# Redesigning a Two-Helix Grip on an Antirestriction Protein

The target is an antirestriction protein from Gammaproteobacteria, shown here as a chain that may be only one domain of the whole.

Target sequence: MQNQALPLICSRIDASRSAQVITSHIKRFDVVFETMLFERLRLLAPDYSRTGLIVWELSNGGFYLAPDMGADCRLQAASGPLLSPDAMGIAACLVLFRHLATHTEGFDRVMFEEHYGALLAWAIERPEAAGIQQVIE

Starting binder sequence: MGDESVEQLEILASFIAEMFKSSSPEEMQERKKEIMEDVNMFIERLFGAPDDPEEMEEAERLRDEIMGKAEEEVERWEEELERR

Folding the sequences together gives this model.
Amino acid sequence: MQNQALPLICSRIDASRSAQVITSHIKRFDVVFETMLFERLRLLAPDYSRTGLIVWELSNGGFYLAPDMGADCRLQAASGPLLSPDAMGIAACLVLFRHLATHTEGFDRVMFEEHYGALLAWAIERPEAAGIQQVIE
Amino acid sequence: MGDESVEQLEILASFIAEMFKSSSPEEMQERKKEIMEDVNMFIERLFGAPDDPEEMEEAERLRDEIMGKAEEEVERWEEELERR
Repeated sequence: MQNQALPLICSRIDASRSAQVITSHIKRFDVVFETMLFERLRLLAPDYSRTGLIVWELSNGGFYLAPDMGADCRLQAASGPLLSPDAMGIAACLVLFRHLATHTEGFDRVMFEEHYGALLAWAIERPEAAGIQQVIE
Repeated sequence: MGDESVEQLEILASFIAEMFKSSSPEEMQERKKEIMEDVNMFIERLFGAPDDPEEMEEAERLRDEIMGKAEEEVERWEEELERR
């Protein structure tokens, strides 16, 4: 039934390919994106330490980054629930794509709007969807 | 610098301003040092590590410009709130 449809698939990108993959998705904005990501992660999760990041790609063309912490680790959202590192990464990247879409124009704006939509489609299917939505609002 | 570099600086400044607008004055003060360190790293990644005093002075000016733009945006926002 729904299994025969094309479910969204999330794939981990090997660390040796991370920079290339990030640049392929957001082009010249990779430096500012990563800078804003660390700032947003610390705001969302005051107990977040500056760990490495895992790059994830989505079968619908989206992508995101999340803290490389144990899957059972939980981060206290400053104004919300405990979230896994993965959910925190999804939430942070949604905020970043929205910010970038708002502050760019033309092809760049469309690119960020599309990444926002692609990641949101994945986010609403996560067990932590409600928590993600709470912290991006 | 190139137009693309200026755009990224302004994007970062607006993002910092958004964080300050959503933070209490106490939170903003606590976070400002960390934010300035991140801005320094951003400048280094974008333009390269400074090698001499002139390059170091330029990097400081760019950081101060980014932080200044963010603070100006917050001040304008606070003035608008006072009129309401």

The structures and binding effects described here all come from structure-based computer prediction; none were measured.

## Helix 1 and helix 2 against the target's helices

Step 1 tested the mutation Phe15→Leu, in the middle of the binder's helix 1, with the starting design as the current lead. If it were adopted, the target was predicted to be held much more weakly. In the lead, the Phe15 ring packed against four target residues: Met36, Arg40, Leu96 and His99. With leucine, the model did not settle on a trustworthy placement of the binder, so no new contacts could be read. Leucine is also nonpolar, but it is smaller and has no ring, which probably left this broad contact underfilled. Phe15 stayed.

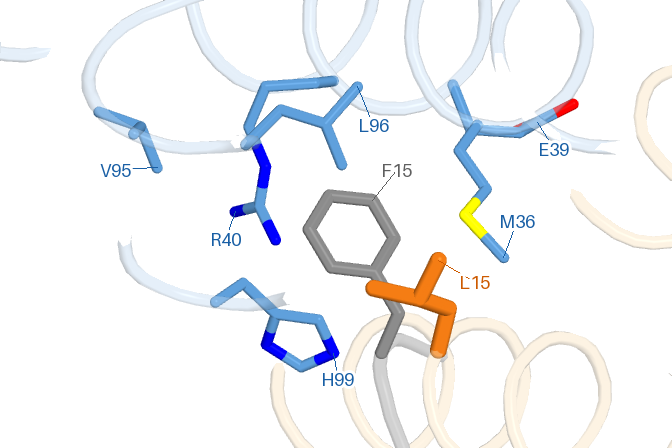
Phe15→Leu in close-up, with the old side chain in gray, the new one in orange and target residues including Met36, Arg40, Leu96 and His99 in blue. Only one of the repeated predictions is pictured each time, with dashes for its possible hydrogen bonds; the text counts only contacts that most of the models share.

Step 2 moved to the binder's helix 2 with Met41→Gly. Judged against the current lead, its predicted effect on binding was a reduction. Met41 had laid its long, flexible side chain against the target's Arg50. Glycine has no side chain to offer, and the steady contact disappeared. The likely reason is simply that lost reach, since nothing else was seen to replace it. Met41 was kept.

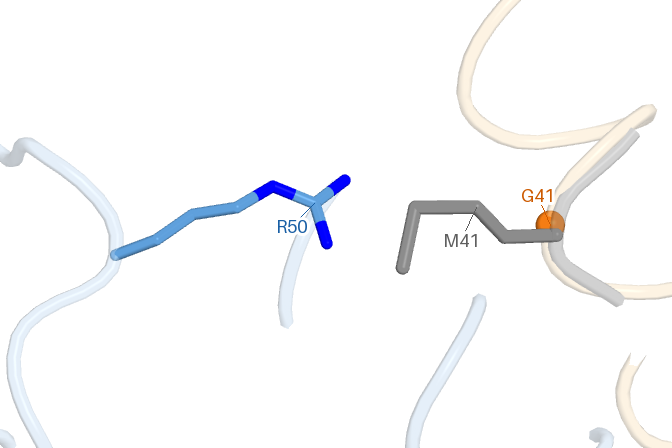
Met41→Gly in close-up, with the target's Arg50.

Step 3 returned to helix 1, one turn before Phe15, with Ile11→Ala. The bottom line was much poorer predicted binding. Ile11 had nestled among the target's Phe29, Met36 and Leu100, while its backbone made a hydrogen bond to the target's His99. With alanine, the predicted complex was too uncertain to give a reliable list of contacts. Alanine keeps the nonpolar character but loses most of the bulk, so the poorer result probably reflects a gap among those three target side chains. Ile11 remained in the lead.

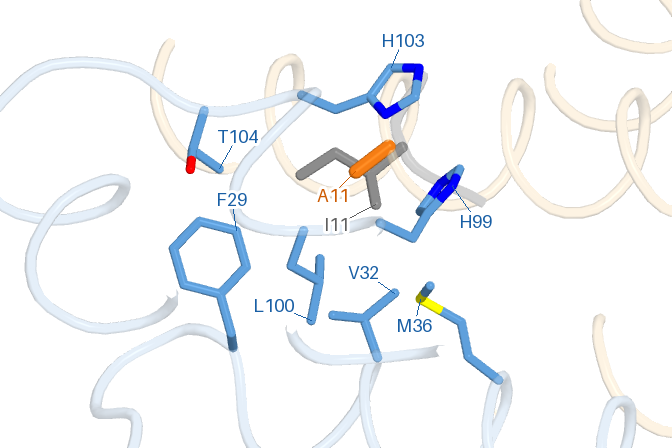
Ile11→Ala in close-up, with target residues including Phe29, Met36, His99 and Leu100.

## The start and middle of helix 2, and the first turn of helix 1

Step 4 tested Arg31→His, near the start of the binder's helix 2. The predicted effect on binding was favorable. Arg31 had rested on the target's Leu43; His31 packed on the target's Arg42 instead. Elsewhere, the binder's Ser14 gained a hydrogen bond to the target's His103. Arginine carries a full positive charge, whereas histidine is mostly neutral at ordinary pH, so the change may have eased repulsion near the positively charged Arg42. His31 was carried forward, and the design containing it became the current lead.

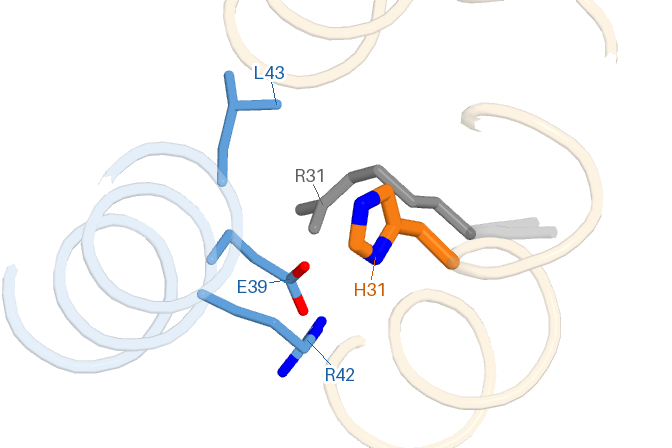
Arg31→His in close-up, with the target's Glu39, Arg42 and Leu43.

Step 5 tested Phe42→Val, further along the binder's helix 2. With this mutation, the target was predicted to be held much more weakly. Phe42 had covered the target's Val31, Val32 and Thr35; Val42 still met Val31 and Thr35 but no longer packed on Val32. The change was felt on helix 1 too. The binder's Glu7 and Ile11 both lost their packing on the target's Phe29, and Glu7 moved out of its unfavorable closeness to the target's Asp108. Gln8 took up packing on Phe29, and Ser14 formed a hydrogen bond to His99. Valine is nonpolar but much smaller than phenylalanine, so it probably could not hold the two surfaces in the same register. Phe42 stayed.

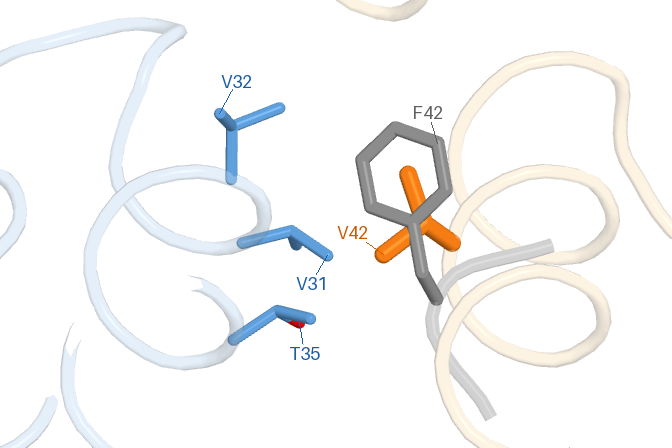
Phe42→Val in close-up, with the target's Val31, Val32 and Thr35.

Step 6 tested Glu4→Val, at the beginning of the binder's helix 1. Compared with the current lead, the predicted effect was a reduction in binding. Both side chains packed on the same target residue, Arg28, so the contact list alone hides the difference. What changed was the charge: glutamate is negative and suits a positive arginine, while valine is neutral and greasy. Losing that attraction is the likeliest explanation. Glu4 was retained.

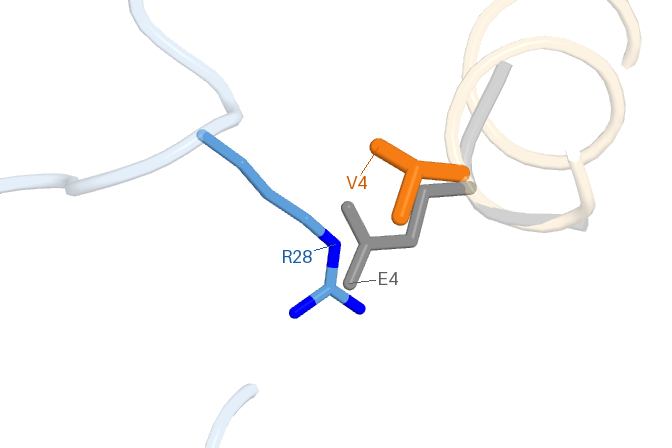
Glu4→Val in close-up, with the target's Arg28.

## Position 31 again, and its neighbors along both helices

Step 7 revisited the start of the binder's helix 2 with His31→Ser. The bottom line was predicted binding essentially unaffected. His31 had packed on the target's Arg42, whereas the short Ser31 made no steady contact with the target. That this contact could vanish at so little cost suggests that it contributed little. Serine, like histidine, also avoids arginine's full positive charge, which fits the inference drawn at step 4. The lead kept His31.

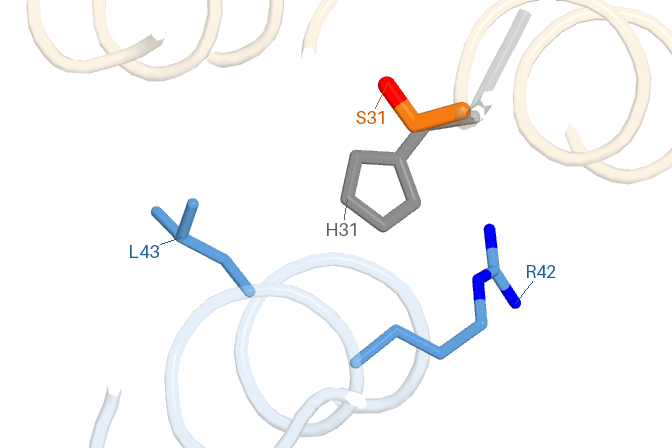
His31→Ser in close-up, with the target's Arg42 and Leu43.

Step 8 tested Ile11→Tyr, on the face of the binder's helix 1 that meets the target. Its predicted effect on binding was strongly unfavorable. Ile11 had been packed among the target's Phe29, Met36 and Leu100, with its backbone bonded to His99. With tyrosine, as with alanine earlier, no dependable arrangement of the complex emerged. Tyrosine is considerably larger than isoleucine and brings a polar hydroxyl, so it was probably too big for a space that alanine had been too small to fill. Ile11 stayed.

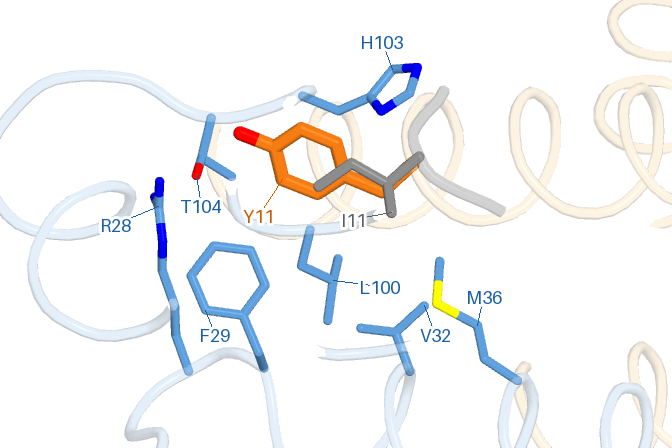
Ile11→Tyr in close-up, with target residues including Phe29, Met36 and Leu100.

Step 9 tested Ile35→Ala, one turn after position 31 on the binder's helix 2. With alanine adopted, the target was predicted to be held more weakly. Ile35 itself made only light contact with the target's Glu39 and Arg42, and Ala35 kept just a trace of the contact with Glu39. The more telling change was next door, where the binder's Glu34 lost its salt bridge with the target's Arg42. The smaller side chain may have let this part of the helix shift, weakening a charge pair it did not make itself. Ile35 was kept.

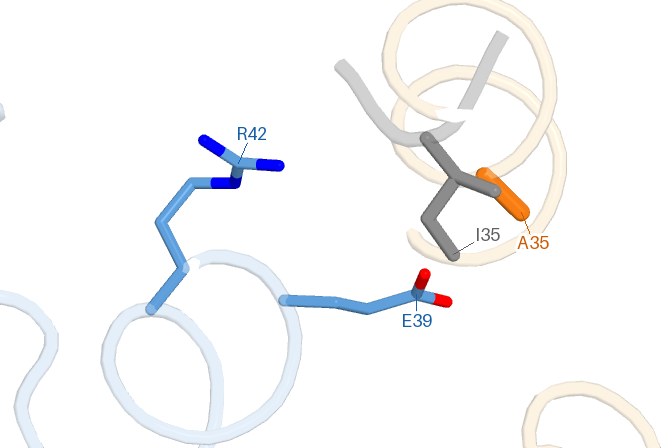
Ile35→Ala in close-up, with the target's Glu39 and Arg42.

## The turn between the helices

Step 10 tested Ser22→Asp, at the end of the binder's helix 1. Judged against the current lead, its predicted effect on binding was a large reduction. Ser22 had only grazed the target's Leu43, and Asp22 made no steady contact at all. Nearby, the binder's Phe20 and His31 both came to pack on Leu43, and Glu18 gained a hydrogen bond to His99, while Glu7 lost its packing on Phe29. These mixed changes do not account for so large an effect. One modest inference is that a negative charge is poorly suited to a place beside a nonpolar leucine. Ser22 remained.

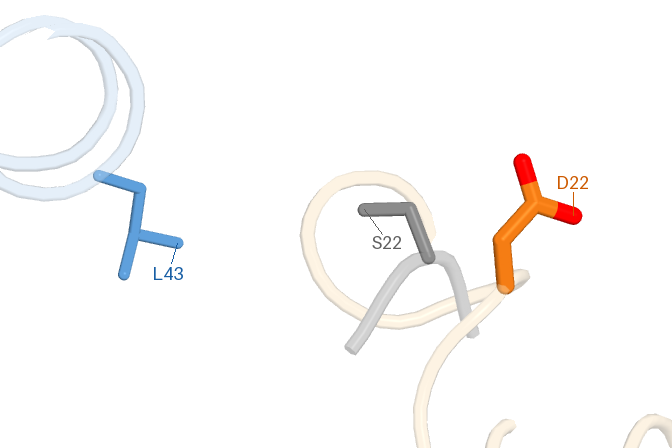
Ser22→Asp in close-up, with the target's Leu43.

Step 11 tested Ser23→Met, the next residue along, in the loop joining the binder's two helices. The bottom line was improved predicted binding. Both serine and methionine touched the target's Leu43 only lightly, so the listed contacts do not show where the gain came from. Methionine is long and nonpolar, and may simply be better company for a leucine than a small polar serine. Met23 was carried forward alongside His31, and together they defined the new current lead.

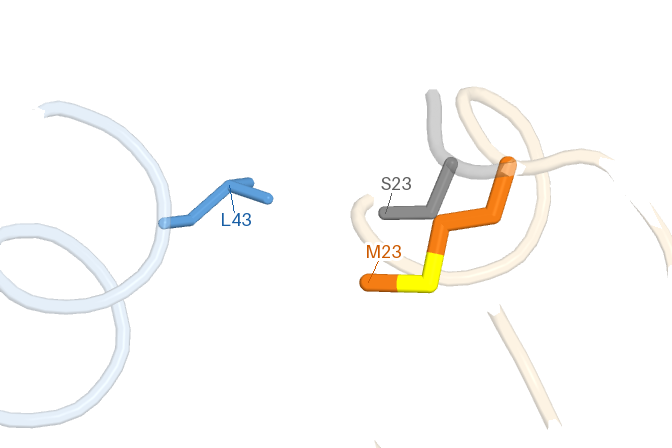
Ser23→Met in close-up, with the target's Leu43.

## The body of helix 1 and the loop after helix 2

Step 12 tested Leu12→Phe, beside Ile11 on the binder's helix 1. The predicted effect on binding was strongly unfavorable. Leu12 had packed on the target's Thr35; Phe12 packed on Thr35 and also on Met36 and Glu39. More contacts therefore came with a much poorer prediction, a reminder that a longer contact list is not always a better fit. The extra bulk of the ring was probably hard to accommodate in this close-packed region. Leu12 stayed.

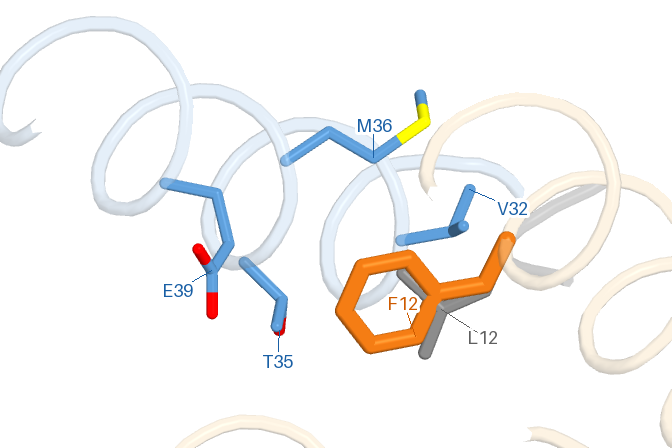
Leu12→Phe in close-up, with target residues including Thr35, Met36 and Glu39.

Step 13 tested Phe20→His, near the end of the binder's helix 1. With histidine there, the target was predicted to be held more weakly. Neither side chain made steady contact with the target, so the interface offers no direct explanation. Histidine is more polar than phenylalanine, and the loss may lie in how the binder packs against itself, though the contacts cannot confirm this. Phe20 was retained.

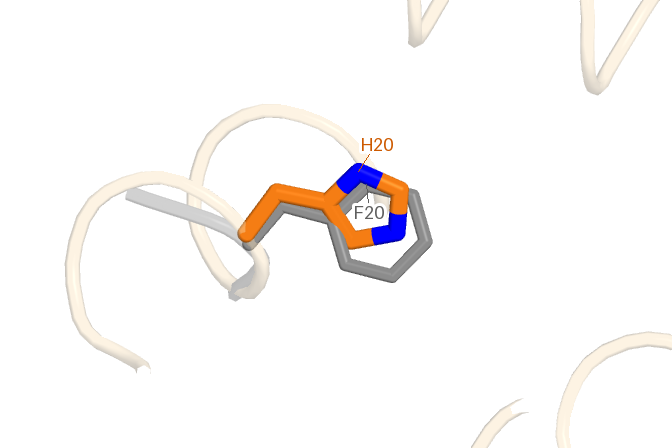
Phe20→His in close-up, with no target residue near enough to be drawn.

Step 14 tested Ala49→Arg, in the loop that follows the binder's helix 2. Against the current lead, the predicted effect on binding was neutral. Neither the small alanine nor the long, positively charged arginine made steady contact with the target. The position seems to lie outside the working interface, which would explain why such a drastic change in size and charge mattered so little. The lead kept Ala49.

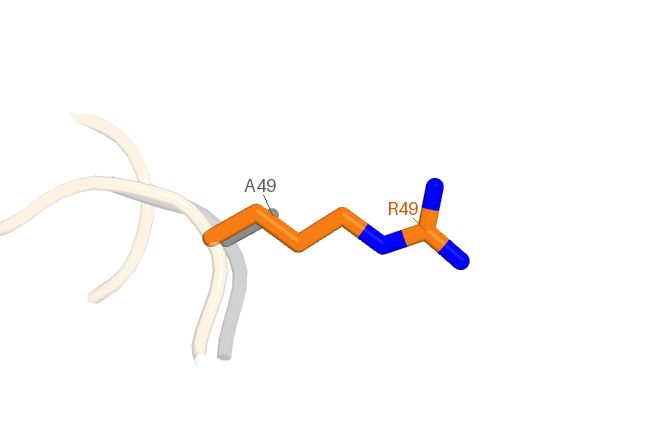
Ala49→Arg in close-up, with no target residue near enough to be drawn.

Step 15 returned to helix 1 with Leu12→Pro. The bottom line was much poorer predicted binding. Leu12's packing on the target's Thr35 was lost, and Pro12 made no steady contact of its own. The binder's Glu7 and Ile11 also lost their packing on Phe29, and Glu7 was no longer close to Asp108; Ser14 gained a hydrogen bond to His99. Proline disrupts the regular hydrogen bonding of a helix, so the damage probably spread well beyond one side chain. Leu12 remained.

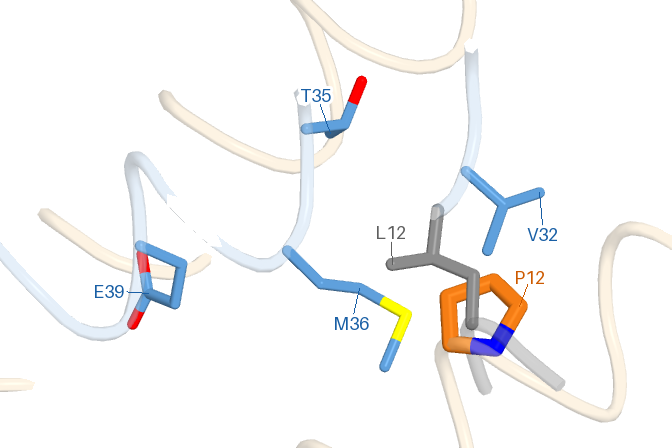
Leu12→Pro in close-up, with target residues including Val32, Thr35 and Met36.

## Helix 2's central ring and helix 1's acidic end

Step 16 tested Phe42→Val again, now in a lead that carried Met23 as well as His31. Its predicted effect on binding was strongly unfavorable. Phe42 had packed on the target's Val31, Val32 and Thr35, while Val42 kept only Thr35. On helix 1, Ile11 lost its packing on Met36 and Leu100, and Glu7 lost Phe29; Gln8 gained packing on Phe29, and Asp38 on Thr35. As before, valine was probably too small to fill the space left by the ring. Phe42 stayed.

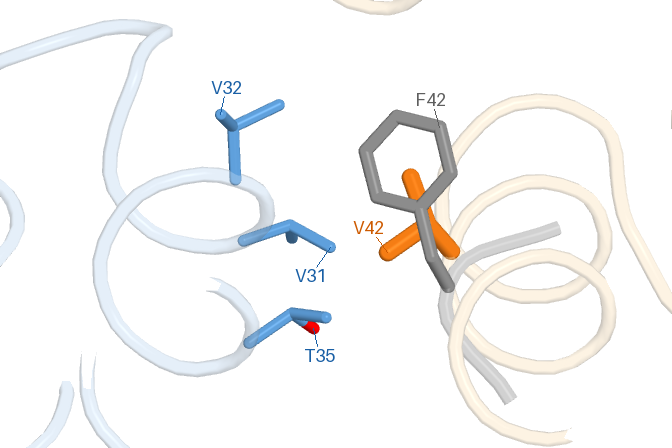
Phe42→Val in close-up in the later lead, with the target's Val31, Val32 and Thr35.

Step 17 tested Glu4→Asp, in the first turn of the binder's helix 1. With aspartate adopted, the target was predicted to be held about equally tightly. Glu4 had packed on the target's Arg28; Asp4 did the same and also formed a salt bridge with it. The negative charge was kept in both cases, which probably explains the similar result, and the newly listed salt bridge brought no clear gain. The lead kept Glu4.

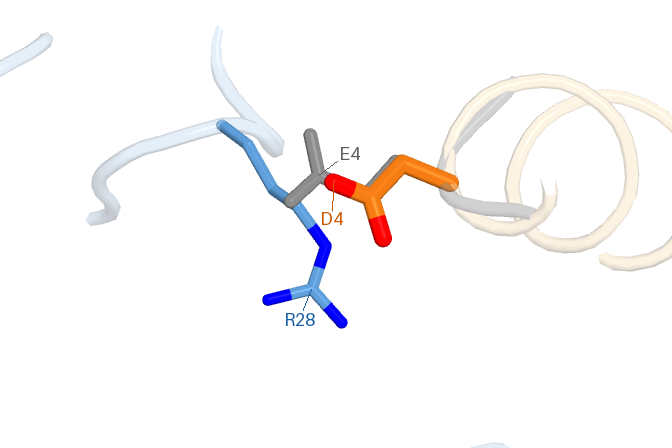
Glu4→Asp in close-up, with the target's Arg28.

Step 18 tested Glu7→Asp, one turn further along the same helix. Judged against the current lead, its predicted effect on binding was neutral. Glu7 had formed a salt bridge with the target's Arg28 and packed on Phe29, while sitting uncomfortably near the like-charged Asp108. The shorter Asp7 kept the salt bridge but lost both other interactions, and the backbone of Glu4 gained a hydrogen bond to Arg28. Keeping the charge pair was probably what mattered most. Glu7 stayed.

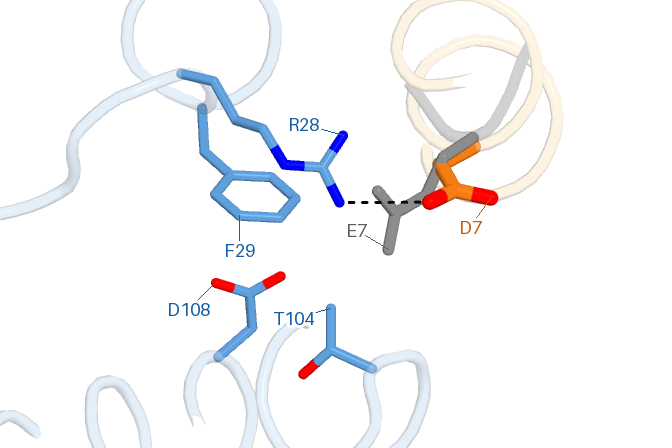
Glu7→Asp in close-up, with the target's Arg28, Phe29, Thr104 and Asp108.

## The finished interface

The overall best design was the lead from step 11, which combined Arg31→His and Ser23→Met. It was predicted to bind better than the starting design.

Final binder sequence: MGDESVEQLEILASFIAEMFKSMSPEEMQEHKKEIMEDVNMFIERLFGAPDDPEEMEEAERLRDEIMGKAEEEVERWEEELERR

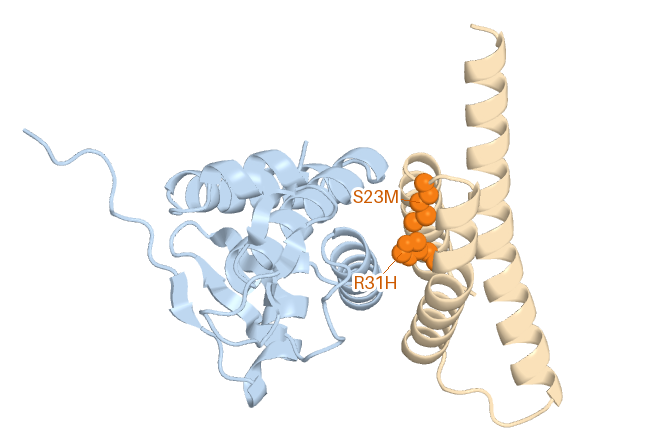
The whole final complex, with the target in pale blue, the binder in pale orange and the side chains that differ from the start, His31 and Met23, as orange spheres.

## What this target wants from a binder

The predictions favor a nonpolar core of well-matched size. On helix 1, position 11 favored isoleucine over both smaller alanine and larger tyrosine, position 12 favored leucine over phenylalanine and proline, and position 15 favored phenylalanine over leucine. On helix 2, position 42 favored phenylalanine over valine in two successive leads. Supporting nonpolar side chains also appeared useful at positions 35 and 41, where alanine and glycine respectively did worse.

Around that core, the predictions favor negative charge facing the target's arginines. Position 4 wanted an acid near Arg28, with glutamate and aspartate about equal and valine worse. Position 7 tolerated either acid, though no uncharged residue was tried there. Glu34 and Asp38 paired with Arg42, and Asp38 also with Arg50, but neither was mutated, so their importance remains an inference.

Near the target's Leu43 and Arg42, the predictions favor methionine at position 23 and either histidine or serine over arginine at position 31. They disfavor aspartate at position 22, for reasons the contacts leave unclear. Position 20 favored phenylalanine over histidine despite making no steady contact with the target, and position 49 seemed indifferent.

The things to avoid are therefore undersized or oversized side chains in the core, proline within helix 1, and the loss of negative charge beside Arg28. A longer list of contacts is no substitute for a good fit.